Q: What is the target?

A: It is Rof, a transcriptional antiterminator from Pseudomonadota. The structures and binding effects described here are computed rather than measured, and may be mistaken.

Q: The target sequence is: MSDYVPITCVDHDRLELAVLKRRKLYLRLRDGDGWTELDVLPLDVYTQAGAEWLRVITDGGREITLRLDSILEFREI

The starting binder, a nanobody, is: QVQLQESGGGLVQAGGSLRLSCTTSGFTSSIYLVSWFRQAPGEEREFVGAINVRANLLDYADSVKGRFTISRDNAKNTFYLQMNSLKTEDTAVYYCAASQSKLLYGRTEEDFGYWGQGTQVTVSS

Modelled complex:
Amino acid sequence: MSDYVPITCVDHDRLELAVLKRRKLYLRLRDGDGWTELDVLPLDVYTQAGAEWLRVITDGGREITLRLDSILEFREI
Amino acid sequence: QVQLQESGGGLVQAGGSLRLSCTTSGFTSSIYLVSWFRQAPGEEREFVGAINVRANLLDYADSVKGRFTISRDNAKNTFYLQMNSLKTEDTAVYYCAASQSKLLYGRTEEDFGYWGQGTQVTVSS
Repeated sequence: MSDYVPITCVDHDRLELAVLKRRKLYLRLRDGDGWTELDVLPLDVYTQAGAEWLRVITDGGREITLRLDSILEFREI
Repeated sequence: QVQLQESGGGLVQAGGSLRLSCTTSGFTSSIYLVSWFRQAPGEEREFVGAINVRANLLDYADSVKGRFTISRDNAKNTFYLQMNSLKTEDTAVYYCAASQSKLLYGRTEEDFGYWGQGTQVTVSS
């Protein structure tokens, strides 16, 4: 786990818009040197403790919170 | 082998705050998940929350969302459970646990192979 590195303003805006539009996202999340996949409904984008976070609900109904710089790729589904 | 030790438990008044620590040692570079569980007298051990240290992912039980926060120290060998707005129903023995499994998240005892001894938290009204 590393210090937070901000994502681009464009990607941040895309995430905020997905929250507002209540659009499901496909995410590719960092996992060590690789990655894993997750489908989510984004609920909120916020700043806390020097980092930016995405709060989401998974397809199984679980609410989890992801640091934005762990999201390697995302798109609407 | 991973070893875990909790500390920071005690007696606190309802509405108060307490921070628990979980110090890890051994082969910690392979840890994926660190979690907190708790067990009240006469009850089964229940999930409180977890952090996936590789994905920077946080997962909290509904009963503690907004009140409890999991974090990690800069040295990466101690995990914290910050407990705010404590209620009498939060009274329990709190355990930290770790998994080397590649699960993105996990909430059952079977997901975790390493456990601490527990620390008592008592919330008085």

Where does it sit on Rof?

A: On a site made mostly of strands, mixing hydrophobic residues such as W53, I64 and L66 with charged ones such as D31, R62 and E63. The nanobody meets it mainly through its CDR2 and CDR3 loops. Numbering runs sequentially along each chain, without an antibody scheme.

Q: In the binder's CDR2, A55 makes a backbone hydrogen bond to Rof's S70. Does A55V reduce affinity?

A: Yes, predicted affinity decreases. The variant has no reliable pose, so its contacts are unknown, but a branched valine may crowd a spot that suits alanine.

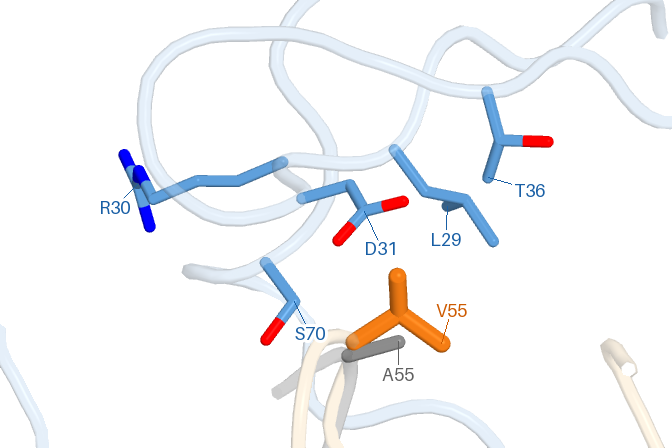
A55V is shown near Rof's L29, D31 and S70, with the old side chain gray, the new one orange and target residues blue. Only one of the repeated predictions is pictured each time, with dashes for its possible hydrogen bonds; the text counts only contacts that most of the models share.

Q: The binder's N56 packs against Rof's R67, pairs with its backbone and hydrogen-bonds to Rof's S70. My budget only covers variants that improve binding. Does N56R qualify?

A: It doesn't; predicted binding goes down, and the pose is uncertain. Arginine may be too long for the hydrogen bond, and it brings positive charge toward the target's R67.

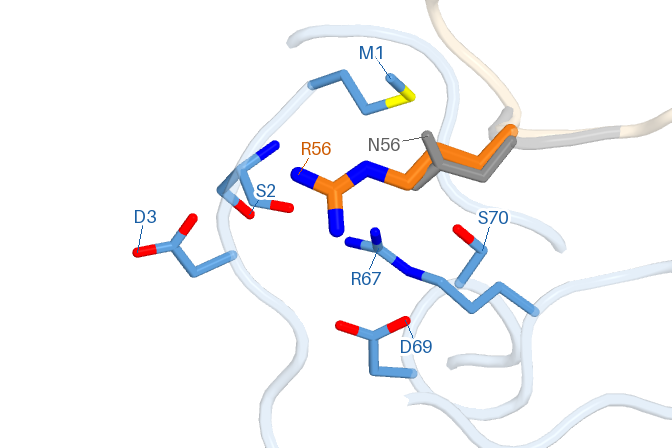
N56R is laid onto the earlier pose, beside Rof's R67, D69 and S70.

Q: L58 in CDR2 rests against Rof's W53 and shares a backbone hydrogen bond with its T65. Could L58N give a tighter hold?

A: No, the computed hold is looser, with no dependable placement. A small polar amide is probably a poor substitute for leucine against tryptophan's ring.

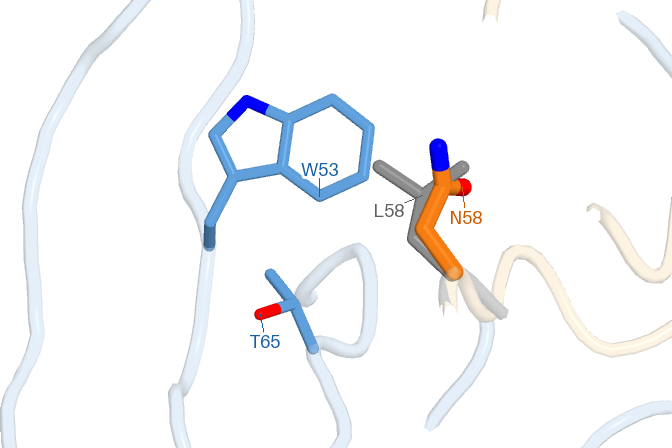
L58N is overlaid on the earlier pose, with Rof's W53 and T65.

Q: Y32 in CDR1 only grazes Rof's D31. Does Y32R reduce affinity?

A: No, predicted affinity increases, and this variant becomes the current lead. R32 forms a salt bridge with the target's D31, and that charge pairing is the likely reason. Elsewhere, the binder's I51 and A55 gain packing against Rof's M1 and L29, respectively.

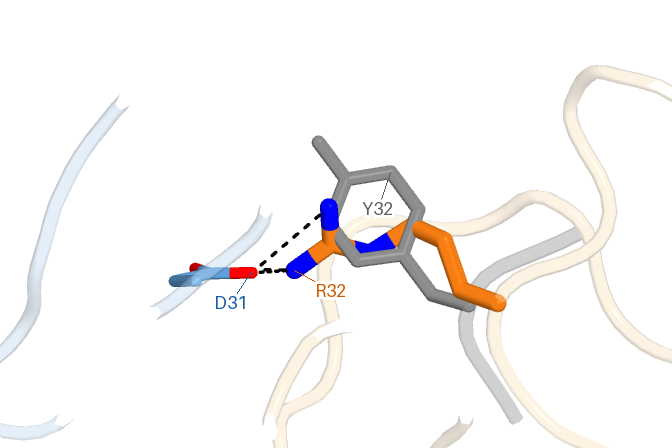
Y32R is shown with Rof's D31.

Q: With R32 in place, the binder's L58 still meets Rof's W53 and the backbone of its T65. Does L58Y earn a place in my budget?

A: It doesn't; predicted binding falls sharply, and no clear pose emerges. Since asparagine also fares poorly, the position may need leucine's size and shape as well as its hydrophobicity.

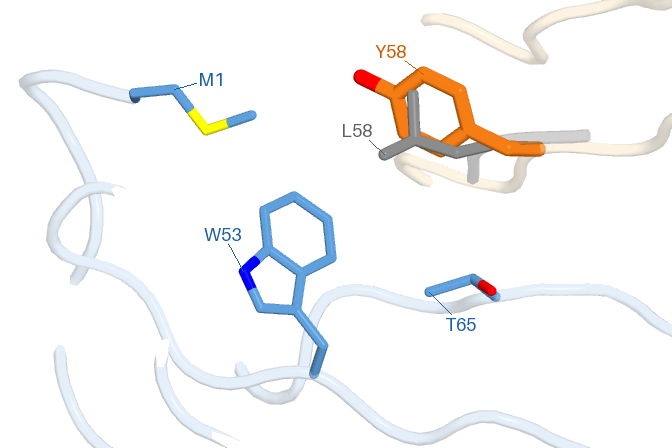
L58Y is shown among Rof's M1, W53 and T65.

Q: In the current lead, D59 of CDR2 forms a salt bridge with Rof's R62 and touches its I64. Could D59Q tighten the hold?

A: No, the modelled hold is far looser. The new contacts are unresolved, but glutamine is longer and neutral, so it plausibly sacrifices both fit and attraction to the arginine.

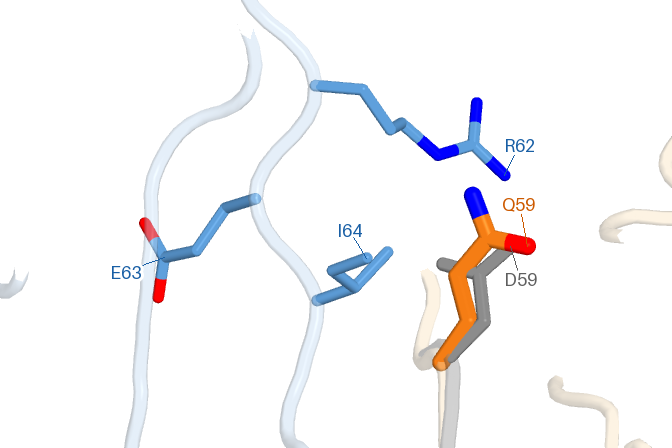
D59Q is laid onto the earlier pose, near Rof's R62, E63 and I64.

Q: The binder's N56 now touches Rof's M1 as well as its R67 and S70. Does N56Q lower affinity?

A: Yes, predicted affinity drops steeply, without a trustworthy pose. Glutamine keeps the amide but sets it a carbon farther out, which suggests that exact reach matters.

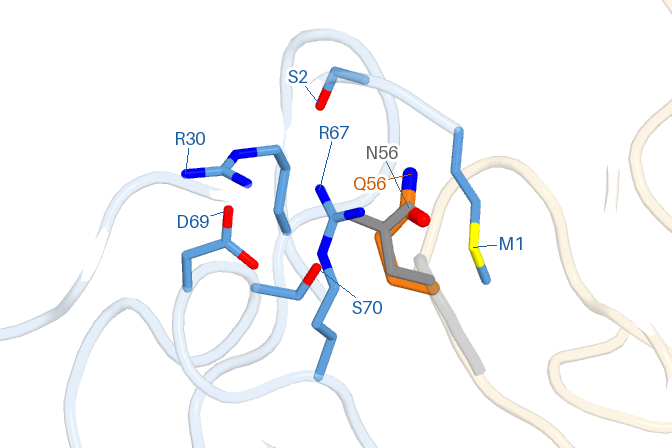
N56Q is shown with Rof's M1, R67 and S70.

Q: R107 in CDR3 lies against Rof's R62, putting like charges close together. Does R107S qualify as an improvement?

A: It doesn't; computed binding is much weaker, and the binder cannot be placed with confidence. Arginine's packing, or its support of the loop, may outweigh any repulsion.

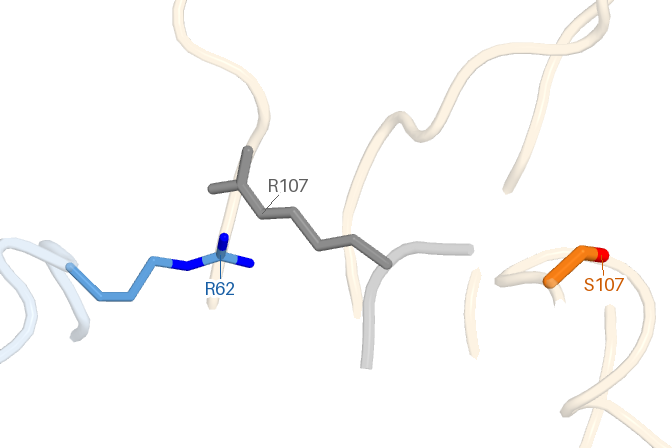
R107S is overlaid on the earlier pose, beside Rof's R62.

Q: L104 in CDR3 sits against Rof's T36 and L38. Could L104H give a firmer grip?

A: No, the predicted grip is much looser, with no settled pose. A flat, polar histidine probably suits this largely nonpolar patch less well than leucine.

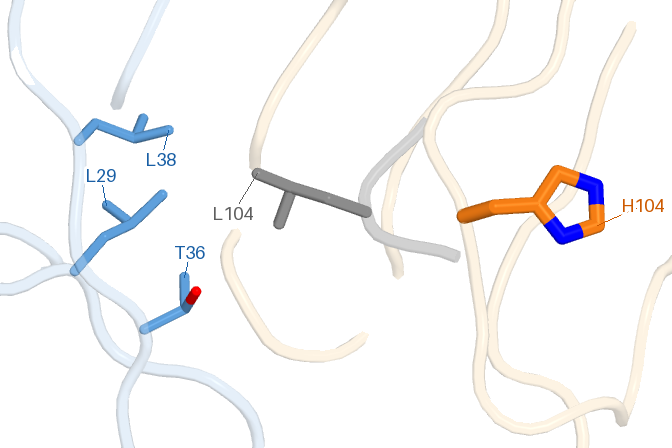
L104H is laid onto the earlier pose, with Rof's L29, T36 and L38.

Q: Returning to the binder's R107, which leans on Rof's R62, does R107Q reduce affinity?

A: Yes, expected affinity decreases greatly, and the placement is unclear. Glutamine retains more length than serine, so arginine's full reach or charged tip may matter. The contacts alone don't explain the preference.

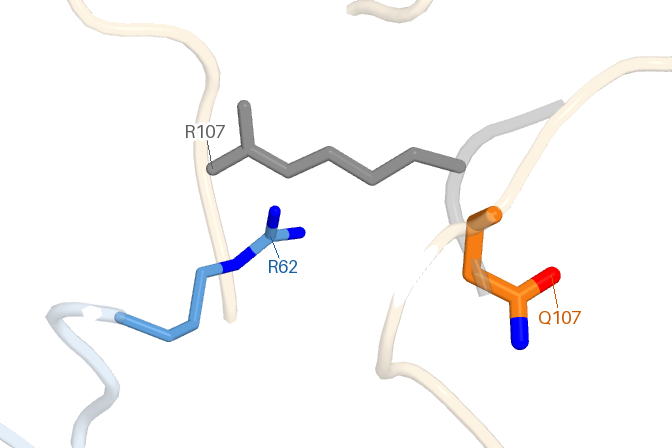
R107Q is superimposed on the earlier pose, next to Rof's R62.

Q: Y105 in CDR3 packs against Rof's R62 and I64. Is Y105D worth budgeting for?

A: It isn't; predicted binding goes far down, leaving no reliable pose. Aspartate could in principle pair with the arginine, but losing tyrosine's broad surface and hydroxyl probably costs more.

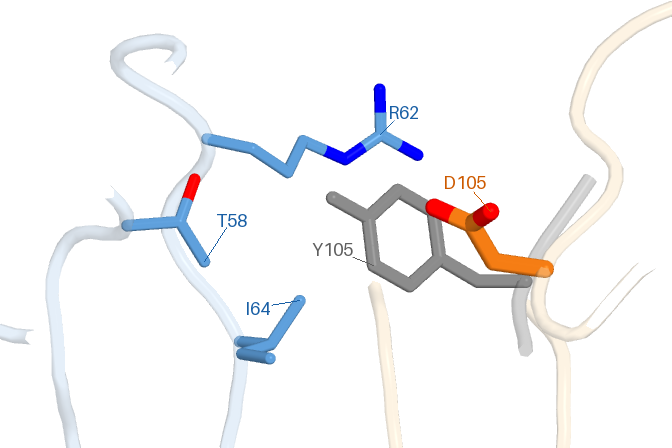
Y105D is overlaid on the earlier pose, near Rof's T58, R62 and I64.

Q: Could Y105F, at that same contact with Rof's R62 and I64, give a tighter hold?

A: No, the computed hold is far looser and the pose uncertain. Phenylalanine lacks only the hydroxyl, so that group seems important, although tyrosine's contacts show no hydrogen bond to explain why.

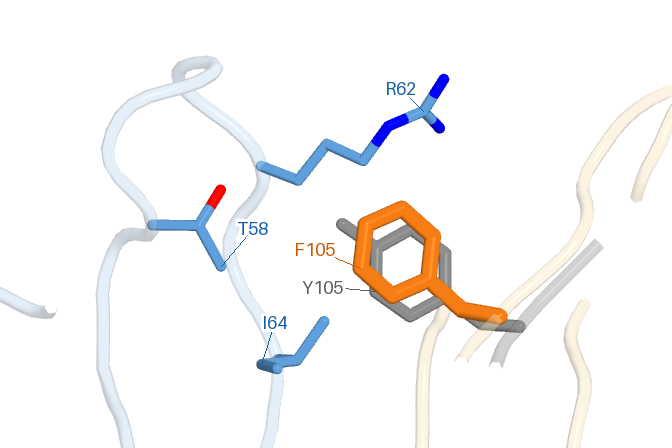
Y105F is shown with Rof's T58, R62 and I64.

Q: L57 in CDR2 nestles against Rof's I64 and L66. Does L57V reduce affinity?

A: No, predicted affinity seems steady, and the current lead keeps leucine. Valine touches the same residues, though the binder's A55 loses contact with Rof's L29. A smaller hydrophobic side chain apparently suffices here.

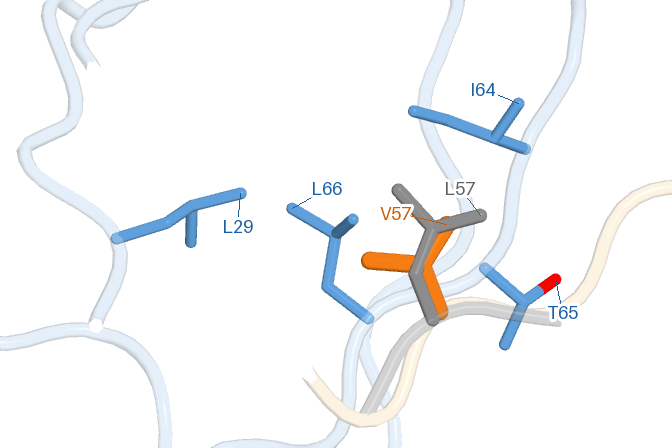
L57V is shown near Rof's L29, I64 and L66.

Q: The binder's N56 touches Rof's M1 and bonds to its R67 backbone and S70. Does N56S qualify for my budget?

A: It doesn't; modelled binding drops heavily, with no convincing pose. Serine may be too short to reproduce asparagine's packing and hydrogen bonding.

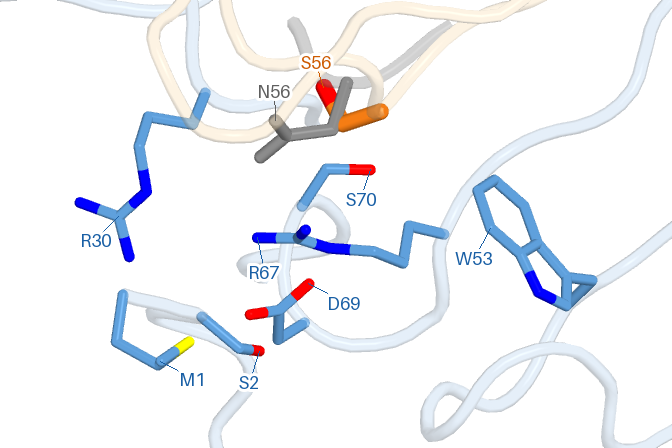
N56S is shown among Rof's M1, R67 and S70.

Q: R54 in CDR2 lies against Rof's D31 and G32, with a backbone hydrogen bond to the latter. Could R54K tighten the hold?

A: Yes, the predicted hold is far tighter, and R54K joins Y32R in the current lead. Lysine keeps the bond and packing with Rof's G32 but no longer rests on its D31. Perhaps it leaves that aspartate freer for the binder's R32, though the contacts don't explain so large a gain.

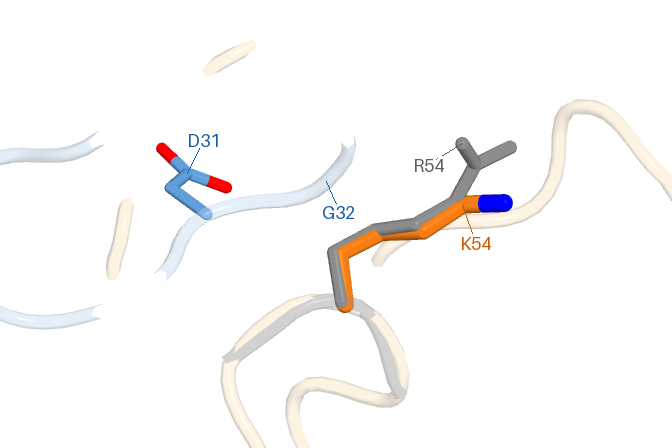
R54K is shown beside Rof's D31 and G32.

Q: In this lead, the binder's D59 has a steady contact only with Rof's I64. Does D59S reduce affinity?

A: Yes, computed affinity falls a long way, and the pose is unresolved. Serine, like glutamine, removes the negative charge, so attraction to Rof's nearby R62 may matter even without a steady salt bridge.

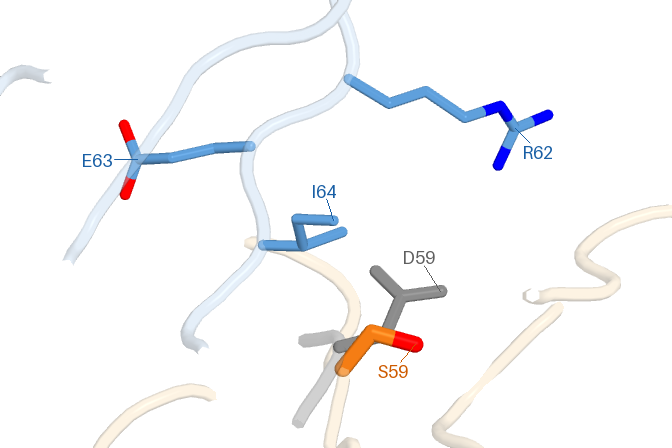
D59S is laid onto the earlier pose, with Rof's R62, E63 and I64.

Q: G106 in CDR3 makes no consistent contact with Rof. Does G106S qualify as an improvement?

A: It qualifies; predicted binding goes up, and the current lead takes on the substitution. Serine makes no consistent target contact either. It might steady the loop, being less flexible than glycine, but that is conjecture.

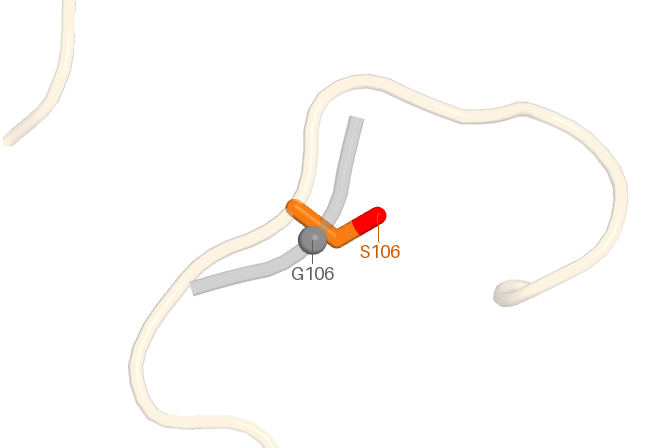
G106S is shown with no target residue close enough to draw.

Q: With K54 and S106 present, the binder's N56 still packs against Rof's R67, pairs with its backbone and bonds to Rof's S70. Could N56S give a tighter hold in this setting?

A: No, the predicted hold is far looser. Serine keeps the backbone bond but loses both the packing against Rof's R67 and the bond to its S70, suggesting that asparagine's value lies in those side-chain contacts.

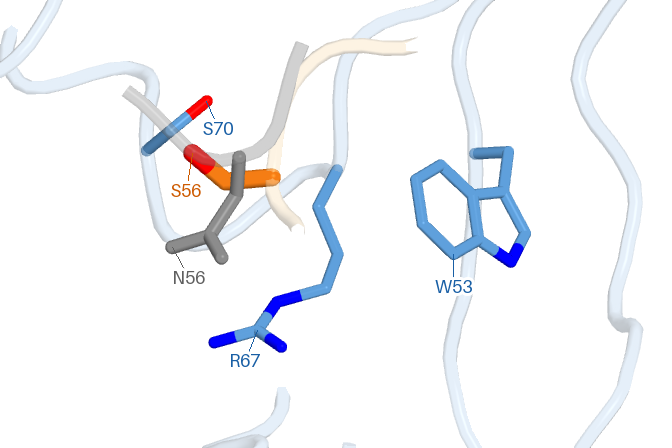
N56S is shown with Rof's W53, R67 and S70.

Q: Which variant ranks best overall?

A: The one carrying Y32R, R54K and G106S. Its predicted binding is far better than the starting binder's, and its interface is modelled with confidence. Its sequence is: QVQLQESGGGLVQAGGSLRLSCTTSGFTSSIRLVSWFRQAPGEEREFVGAINVKANLLDYADSVKGRFTISRDNAKNTFYLQMNSLKTEDTAVYYCAASQSKLLYSRTEEDFGYWGQGTQVTVSS

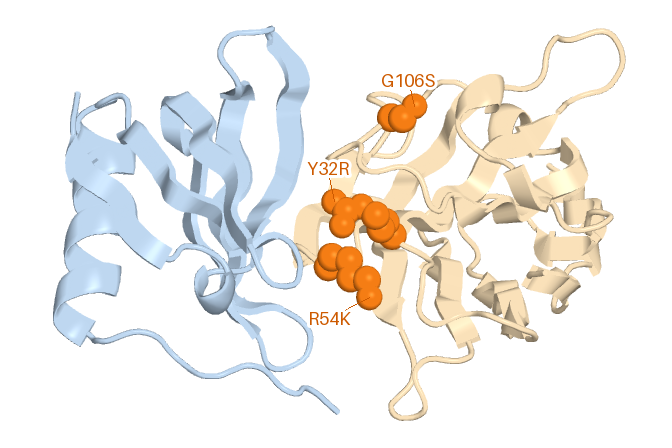
The whole final complex shows Rof in pale blue and the binder in pale orange, with the Y32R, R54K and G106S side chains as orange spheres.

Q: So what does this target want from a binder?

A: The predictions favor a CDR2 that pairs its backbone with Rof's G32, T65 and R67 and carries closely fitted side chains. That means a small A55, N56 to reach Rof's S70, leucine or valine at 57 against its I64 and L66, L58 on its W53, and an acidic D59 near its R62. Lysine is preferred to arginine at binder position 54.

Around that core, they favor a positive R32 facing Rof's D31. The framework's K65 also pairs with Rof's E63, though no variant tests it. In CDR3, they favor a hydrophobic L104 on Rof's L29, T36 and L38, a complete tyrosine at 105 against its R62 and I64, serine at 106 and arginine at 107.

They argue against resizing the binder's N56, neutralizing its D59, or putting polar or aromatic residues in place of its L58 and L104. They also discourage changes that look harmless on paper, such as removing the hydroxyl from its Y105 or replacing its R107 merely because a like charge sits nearby.